# Fitting a nanobody to a helical site on a YdhG-like protein

A site that mixes small hydrophobic side chains with serines and glutamates poses a chemical problem: a binder must cover the nonpolar surface without stranding polar groups away from water. Here the target was a YdhG-like domain-containing protein from Bacteroidota, possibly a single domain of it, and the binder was a nanobody.

Target sequence: MIRIAEDFITNLPPGEKQLVEALRSIVLSCSPAFVEKLSYGVPYYFLHRRVCFIWPASAGAAGIDEGVLLGFCYGNLLSNEQGLLEIDGRKQVYMITIRELSDIKPELFCEIIHEAILVDEGFRKK

Starting nanobody: DVQLQASGGGSVQAGGSLRLSCVASQNFSPNAIFGWYRQVPGSQRERVALIISTVLFYAGSVEGRFTISRDNAKNSIYLQMNNLKPEDSAVYYCRAQYYPIYWGQGTQVTVSS

Folding the sequences together gives this model.
């Protein structure tokens, strides 16, 4: 699992590699329970369900020419009080576009990911 | 149980240098985010510098003067502070994030005019 994601990152263009490495560390730092898997050829992060993903432009089908998306699979259930989630007419999956390191807001991203973890806990069967 | 011990603070004249150290009681995951924050009385802690994987982030007010670094063999994180200014006076805290967030006890830095 981790080795497969490391192979994915190793093969990225240099401009994307740094961004993906930083985003991956931010996501994984928020919970030791995250399971990292490649879905649609890009890293997805699972708890009870899919929580978030990292989608570089080089993987294709991202709707961006350059940079990396940090996507939230149930973005519609997040408050978006930070104003960072791009909706773009989507019903459920909301994203943040990162084109350079200065677009990474580590503290705010962690807040959103922690909210997404709480949303996912609501999917737990009791 | 992880503990962070920050040290290296002190008093220095403006223009001087200090090096802060933060030692962790255990190894952290490579995905842990390490940083230095500072606080003056009556204010919230503010970010000074972070290490995220291989990427370094600095507050604009310290960029070019401060350098964060990591020595994994010693479970240590450092902040080299050069060309210190009176507005850099604060209690400096090291922070590690790998769910949950861990804080050091802090070390006082005082820069006199």
């Amino acid at each position: 699992m981790i080795r497969i994601a490391e192979d994915f990152i190793t093969n990225l263009p240099p401009g994307e590699k740094q961004l993906v490495e930083a985003l991956r560390s931010i996501v994984l730092s928020c919970s030791p329970a995250f399971v990292e898997k490649l879905s649609y050829g890009v890293p997805y992060y699972f708890l009870h369900r899919r929580v978030c993903f990292i989608w570089p432009a080089s993987a294709g089908a991202a709707g961006i020419d350059e940079g990396v998306l940090l996507g939230f699979c149930y973005g519609n259930l997040l408050s978006n009080e930070q104003g960072l989630l791009e909706i773009d007419g989507r019903k459920q999956v909301y994203m943040i576009t990162i084109r350079e390191l200065s677009d990474i807001k580590p503290e705010l991203f962690c807040e959103i990911i922690h909210e997404a973890i709480l949303v996912d806990e609501g999917f737990r069967k009791k | 149980d992880v503990q962070l011990q920050a040290s290296g603070g002190g008093s220095v004249q403006a223009g001087g240098s200090l090096r802060l150290s933060c030692v962790a009681s255990q190894n952290f995951s490579p995905n842990a985010i390490f940083g230095w924050y500072r606080q003056v009385p009556g204010s919230q802690r503010e970010r000074v510098a972070l290490i995220i994987s291989t990427v370094l982030f600095y507050a604009g007010s310290v960029e070019g003067r401060f350098t964060i670094s990591r020595d994994n063999a010693k479970n240590s994180i450092y902040l080299q502070m050069n060309n210190l200014k009176p507005e850099d006076s604060a209690v400096y805290y090291c922070r590690a994030q790998y769910y949950p967030i861990y804080w050091g006890q802090g070390t006082q830095v005082t820069v006199s005019s």

Nothing was tested at the bench; all structures and effects on binding were computed. Residues are numbered sequentially along each chain, not by an antibody scheme. Each mutant was made from, and compared with, the working design, the best nanobody so far. Mutations always refer to the binder.

## 1. N31F/I52V

Asn31 in CDR1 touched the target's Leu28, while Ile52 in CDR2 packed against its Ala22, Ile26 and Pro106. Carrying N31F/I52V, the nanobody was predicted to be a stronger binder, and it became the working design.

Phe31 reached target Arg24 and Ser25 as well as Leu28, and Val52 kept the isoleucine's partners. Binder Phe57 gained target Pro106 and binder Gln97 gained Cys110, although Thr54 lost its hydrogen bond to target Glu21. The ring's wider coverage may have helped, but the mutations were not separated.

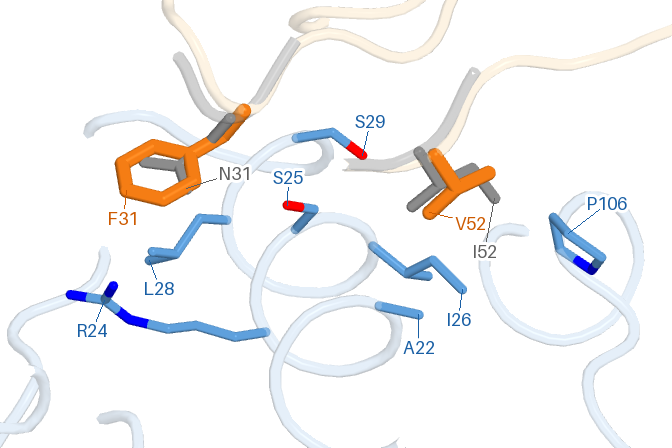
N31F/I52V, with old side chains in gray, new ones in orange and target residues, including Ala22, Ser25, Ile26, Leu28 and Pro106, in blue. In every panel, a dashed line is a polar contact in that particular model; the text goes by what most predictions agree on, which may be fewer bonds.

## 2. L50G/Y99F

Leu50 in CDR2 rested on target Pro106. Tyr99 in CDR3 lay against target Cys30, Ser31 and Pro32 and made a backbone-to-backbone hydrogen bond with Ser29. With L50G/Y99F, the modelled binder appeared to bind less tightly.

Phe99 preserved the tyrosine's contacts, whereas Gly50 made no lasting ones. Uncovering the nonpolar proline ring was the likelier cost.

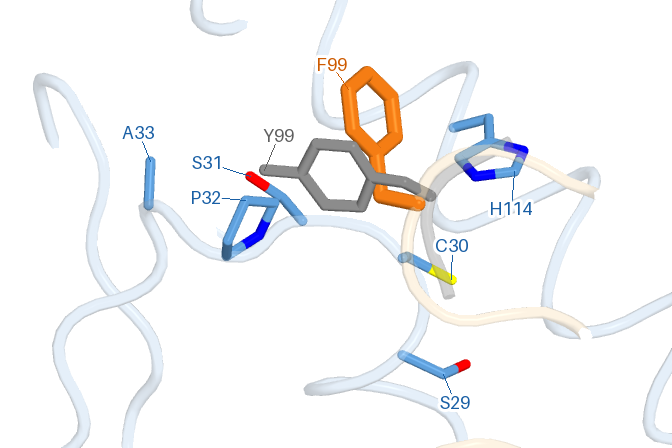
Y99F beside target Ser29, Cys30, Ser31 and Pro32.

## 3. F31H/S53N

Phe31 covered target Arg24, Ser25 and Leu28; Ser53 in CDR2 only grazed Glu21 and Ser25. Our model estimated that F31H/S53N left binding essentially unchanged, and the pair was not kept.

His31 lost Arg24 but hydrogen-bonded to Ser25, perhaps an even trade. Asn53 remained peripheral.

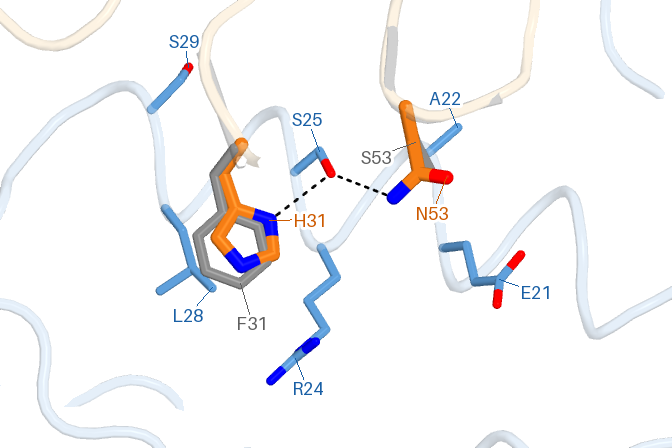
F31H/S53N near target Glu21, Arg24, Ser25 and Leu28.

## 4. F31N/A32S

Phe31 still spanned its helical patch, while neighboring Ala32 had no stable target contact. Carrying F31N/A32S, the nanobody was expected to be a weaker binder.

Asn31 touched only target Leu28, and Ser32 found no partner. The shrunken footprint suggested that a ring was useful at position 31, though an effect of Ser32 could not be excluded.

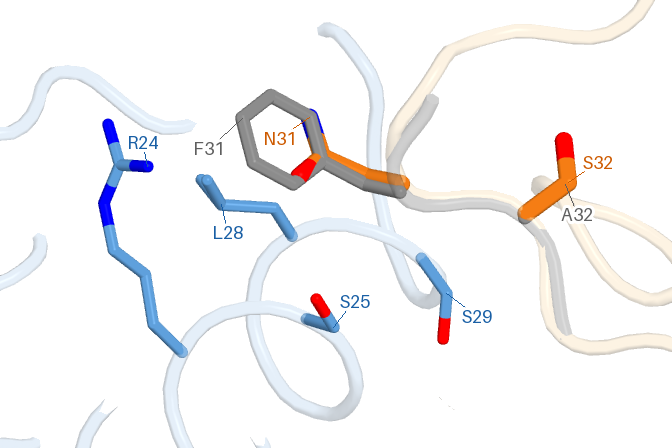
F31N/A32S near target Arg24, Ser25 and Leu28.

## 5. S53I/T54K

Ser53 and Thr54 both skimmed target Glu21, with Ser53 also near Ser25. With S53I/T54K, predicted binding was far weaker.

Ile53 packed against Glu21 and Ser25, but Lys54 formed no salt bridge or other lasting contact, and binder Val55 lost target Gln18. A bulky, branched residue may have shifted the loop, although either mutation could have been responsible.

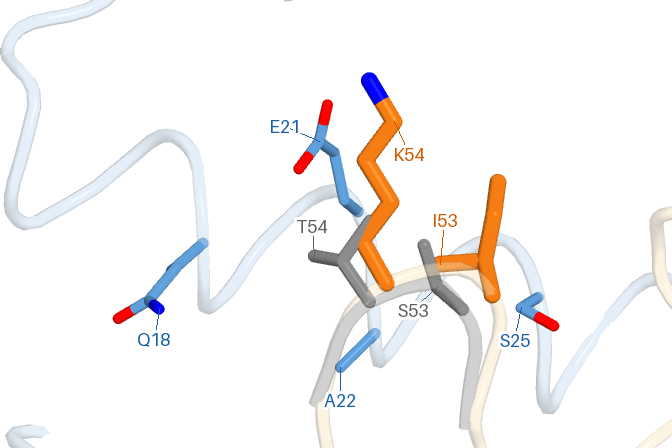
S53I/T54K near target Gln18, Glu21 and Ser25.

## 6. S53A

This mutation removed the hydroxyl of Ser53, at the fringe of target Glu21 and Ser25. Our model estimated that S53A made little difference to binding, so the working design stood.

Ala53 packed against Glu21, while binder Gln97 lost target Cys110. The hydroxyl seemed dispensable.

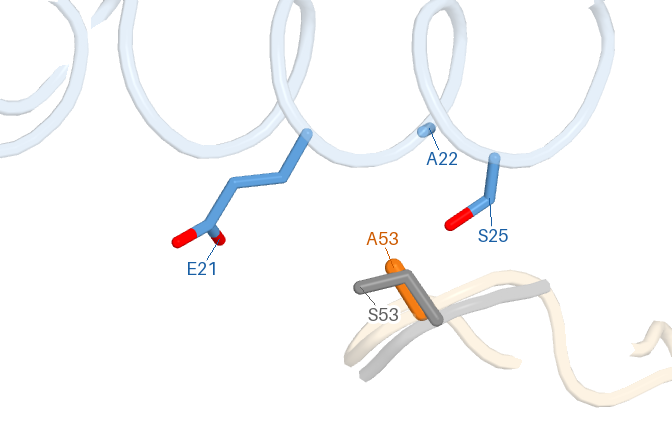
S53A beside target Glu21, Ala22 and Ser25.

## 7. Y99G

Tyr99 used its ring against target Cys30, Ser31 and Pro32, and its backbone against Ser29. Carrying Y99G, the nanobody was predicted to be a stronger binder, and it became the working design.

Gly99 kept only the backbone hydrogen bond, and binder Gln97 lost target Cys110. The contacts did not explain the gain. Glycine permits backbone angles that other residues resist, so it may have relaxed CDR3.

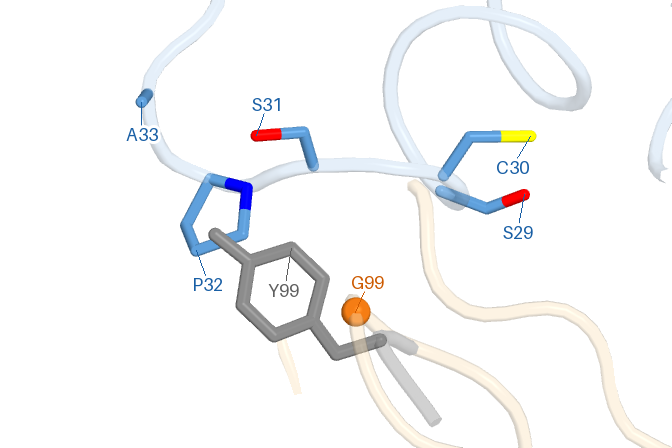
Y99G beside target Ser29, Cys30, Ser31 and Pro32.

## 8. F31H/F34L/S53A/T54S

Phe31 lay on target Arg24, Ser25 and Leu28, whereas Phe34 in CDR1 had no steady partner. Ser53 and Thr54 brushed the surface around target Glu21. With F31H/F34L/S53A/T54S, the modelled binder appeared to bind more tightly, and all four mutations entered the working design.

His31 hydrogen-bonded to Ser25 while still covering Leu28, and Ala53 packed against Glu21. Leu34 stayed out of contact and Ser54 remained marginal. F31H and S53A had each appeared in a neutral mutant, so the gain might have come from the other two mutations or from the combination.

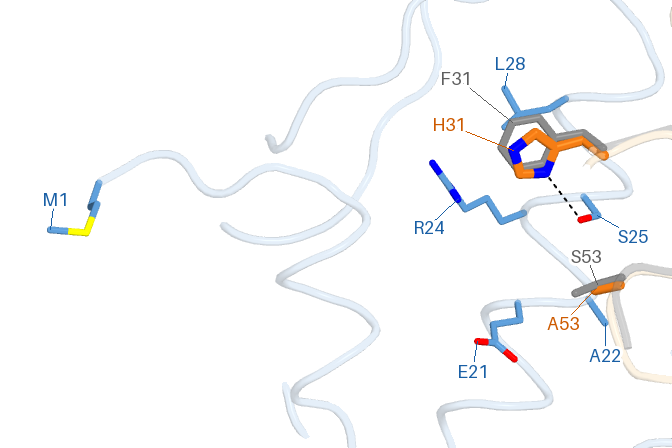
F31H and S53A near target Glu21, Ser25 and Leu28.

## 9. Y98L

Tyr98 in CDR3 packed against target Ser29 and Pro32. Our model estimated that Y98L diminished binding.

Leu98 lost Pro32 and scarcely reached Ser29, although binder Gln97 now packed against that serine. Aromatic rings stack well on proline, and leucine probably lacked the necessary reach and flat face.

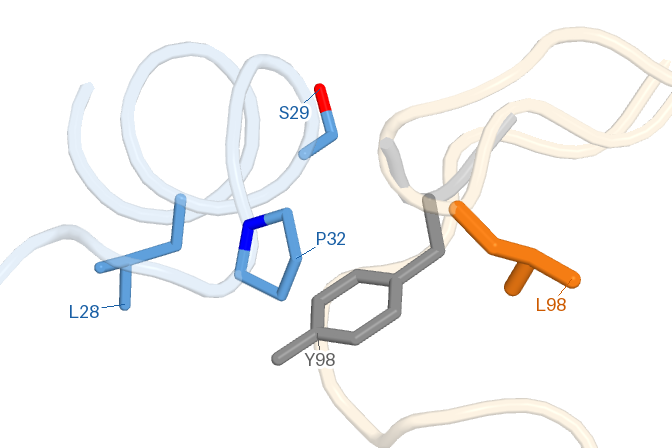
Y98L beside target Leu28, Ser29 and Pro32.

## 10. H31N/L50K

His31 engaged target Ser25 and Leu28, and Leu50 covered Pro106. Carrying H31N/L50K, the nanobody was expected to be a much weaker binder.

Asn31 retained only Leu28. Lys50 left Pro106 for a salt bridge with target Glu107, and binder Tyr98 lost Ser29. The ion pair apparently could not repay these losses, perhaps because binder Arg47 already paired with that glutamate.

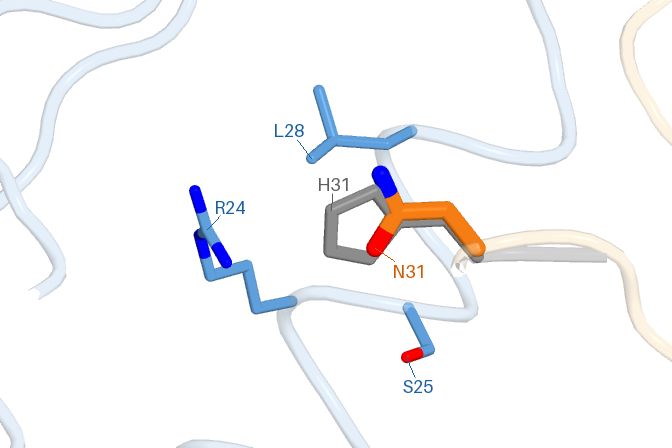
H31N beside target Arg24, Ser25 and Leu28.

## 11. A53H/Y98L

Ala53 touched target Glu21, and Tyr98 touched Ser29 and Pro32. With A53H/Y98L, the binder was predicted to bind less tightly.

His53 found no additional partner, and Leu98 again lost Pro32, while binder Gln97 hydrogen-bonded to the backbone of target Ser29. Y98L alone had fared similarly, so it could account for the decline.

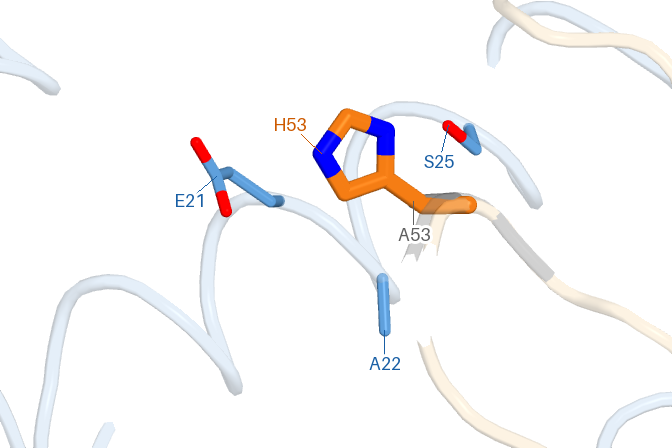
A53H beside target Glu21, Ala22 and Ser25.

## 12. L50G/Y98Q

Leu50 and Tyr98 each covered a target proline, Pro106 and Pro32 respectively. Our model estimated that L50G/Y98Q greatly diminished binding.

Gly50 had no lasting contact, and Gln98 merely grazed target Ser29. Exposing both prolines probably compounded the damage.

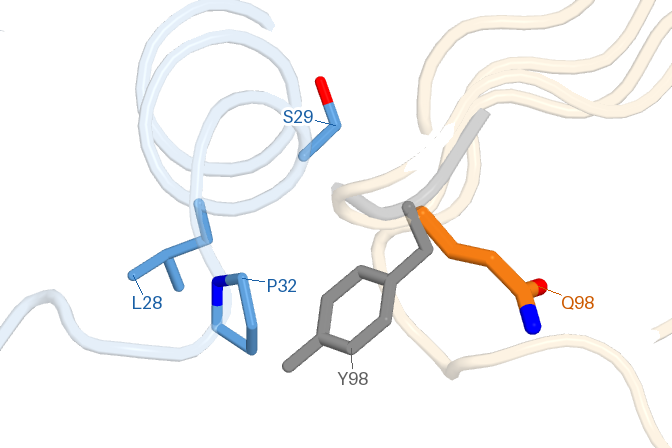
Y98Q beside target Leu28, Ser29 and Pro32.

## 13. L50F

Here an aromatic ring replaced the leucine resting on target Pro106. Carrying L50F, the nanobody was a weaker binder in the model.

Phe50 kept Pro106 and also pressed against target Glu107. The larger ring may have crowded this glutamate, whose charge needs polar partners.

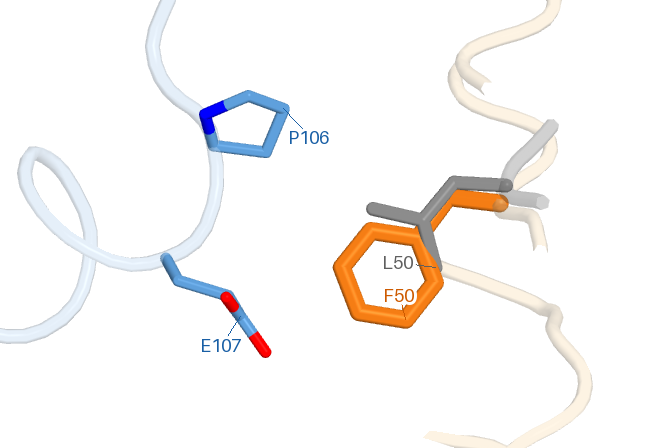
L50F beside target Pro106 and Glu107.

## 14. L50I/G99Y

Leu50 met target Pro106, while Gly99 offered only its backbone bond to Ser29. With L50I/G99Y, the modelled binder appeared to bind less tightly.

Ile50 still touched Pro106. Tyr99 kept the backbone bond and added target Cys30, Ser31, Pro32 and His114. The decline despite these contacts agreed with the earlier preference for glycine, though isoleucine's different branching could have contributed.

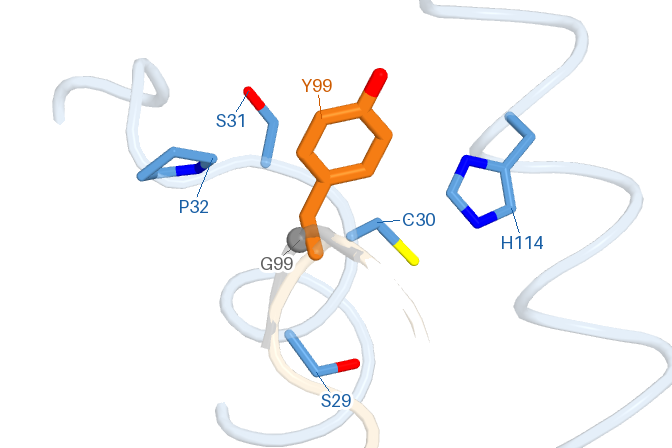
G99Y beside target Ser29, Cys30, Ser31, Pro32 and His114.

## 15. V52A/S54N/F57K/G99R

Val52 packed against target Ala22, Ile26 and Pro106, and Phe57 in CDR2 against Ile104 and Pro106. Ser54 brushed Gln18 and Glu21, and Gly99 bonded to Ser29. Our model estimated that V52A/S54N/F57K/G99R sharply diminished binding.

The mutant could not be placed reliably on the target, so its contacts were unknown. Shrinking one hydrophobic residue and charging another plausibly undermined the nonpolar core, but no single mutation could be blamed.

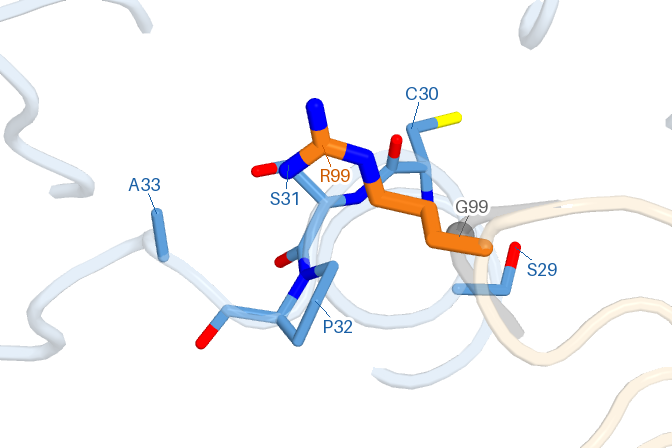
G99R, laid onto the working design's pose, near target Ser29, Cys30 and Pro32.

## 16. S54H/Y98S

Ser54 lay lightly against target Gln18 and Glu21, and Tyr98 against Ser29 and Pro32. Carrying S54H/Y98S, the nanobody was predicted to be a weaker binder.

His54 only skimmed Glu21, and Ser98 hardly met Ser29. As with leucine and glutamine at position 98, losing Pro32 was the likely cause.

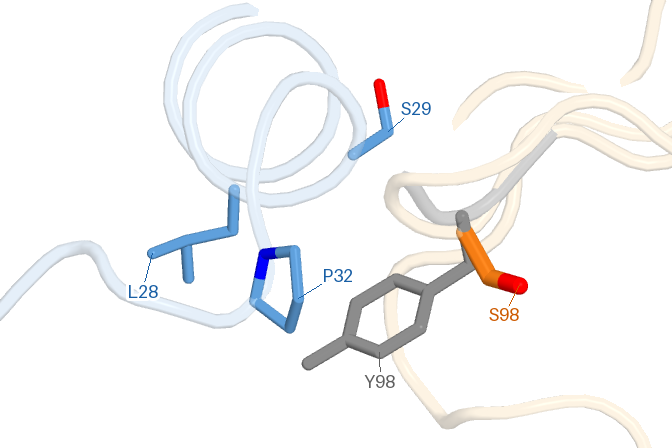
Y98S beside target Leu28, Ser29 and Pro32.

## 17. V52P

Val52 sat among target Ala22, Ile26 and Pro106. With V52P, the binder was expected to bind far less tightly.

Pro52 lost Pro106 and only brushed Ala22, Ser25 and Ile26. Binder His31 also lost target Ser25, and Ala53 lost Glu21, though its backbone now bonded to Ser25. Proline restricts the backbone and lacks an amide hydrogen, so it probably reshaped CDR2 and disturbed neighboring contacts.

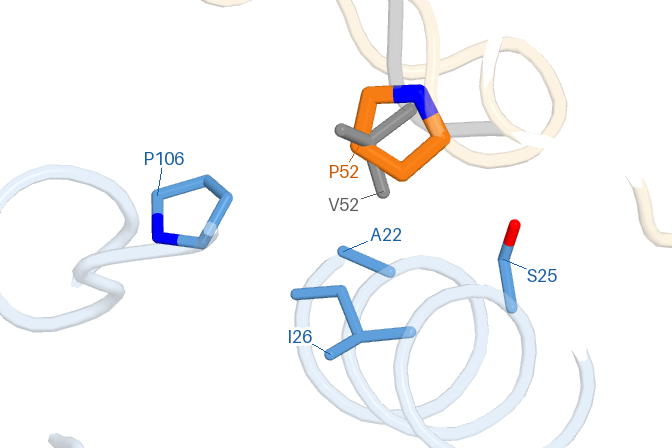
V52P beside target Ala22, Ser25, Ile26 and Pro106.

## What the target wanted from a binder

The best design was mutant 8, which differed from the start by N31H/F34L/I52V/S53A/T54S/Y99G. It was predicted to bind far better than the starting nanobody, with a confidently modelled interface.

Final nanobody: DVQLQASGGGSVQAGGSLRLSCVASQNFSPHAILGWYRQVPGSQRERVALIVASVLFYAGSVEGRFTISRDNAKNSIYLQMNNLKPEDSAVYYCRAQYGPIYWGQGTQVTVSS

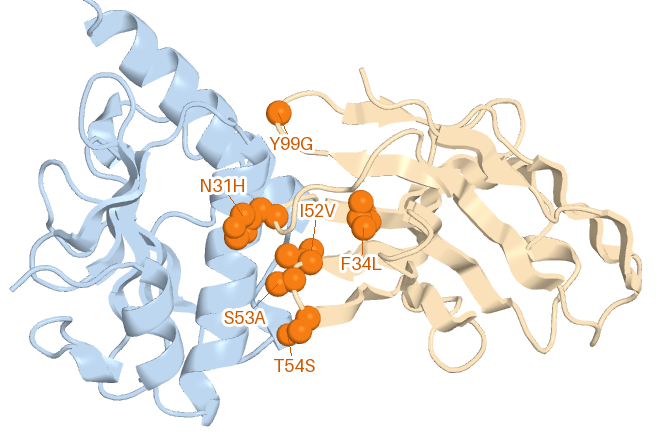
The final complex, with the target in pale blue, the binder in pale orange and side chains changed from the start as orange spheres.

The predictions favored a hydrophobic core of closely fitted side chains: binder Leu50 on target Pro106, and Val52 among Ala22, Ile26 and Pro106. Binder Ile33 extended it to target Ile26 and Ser29, Val55 to Gln18 and Leu101, and Phe57 to Ile104 and Pro106, though none of these was tested alone.

They also favored a histidine or phenylalanine ring at binder position 31, over target Ser25 and Leu28, and tyrosine at 98, over Pro32. Small residues sufficed at 53 and 54, and glycine was preferred at 99, where the backbone bonded to target Ser29. Polar anchors, never mutated, came from framework Tyr37 and Arg47 to target Glu107, and from Gln97 to Ser29.

The predictions argued against uncovering either proline, placing glycine, lysine or phenylalanine at 50, putting proline at 52, or combining isoleucine at 53 with lysine at 54. Extra contacts, even a salt bridge, did not reliably improve predicted binding.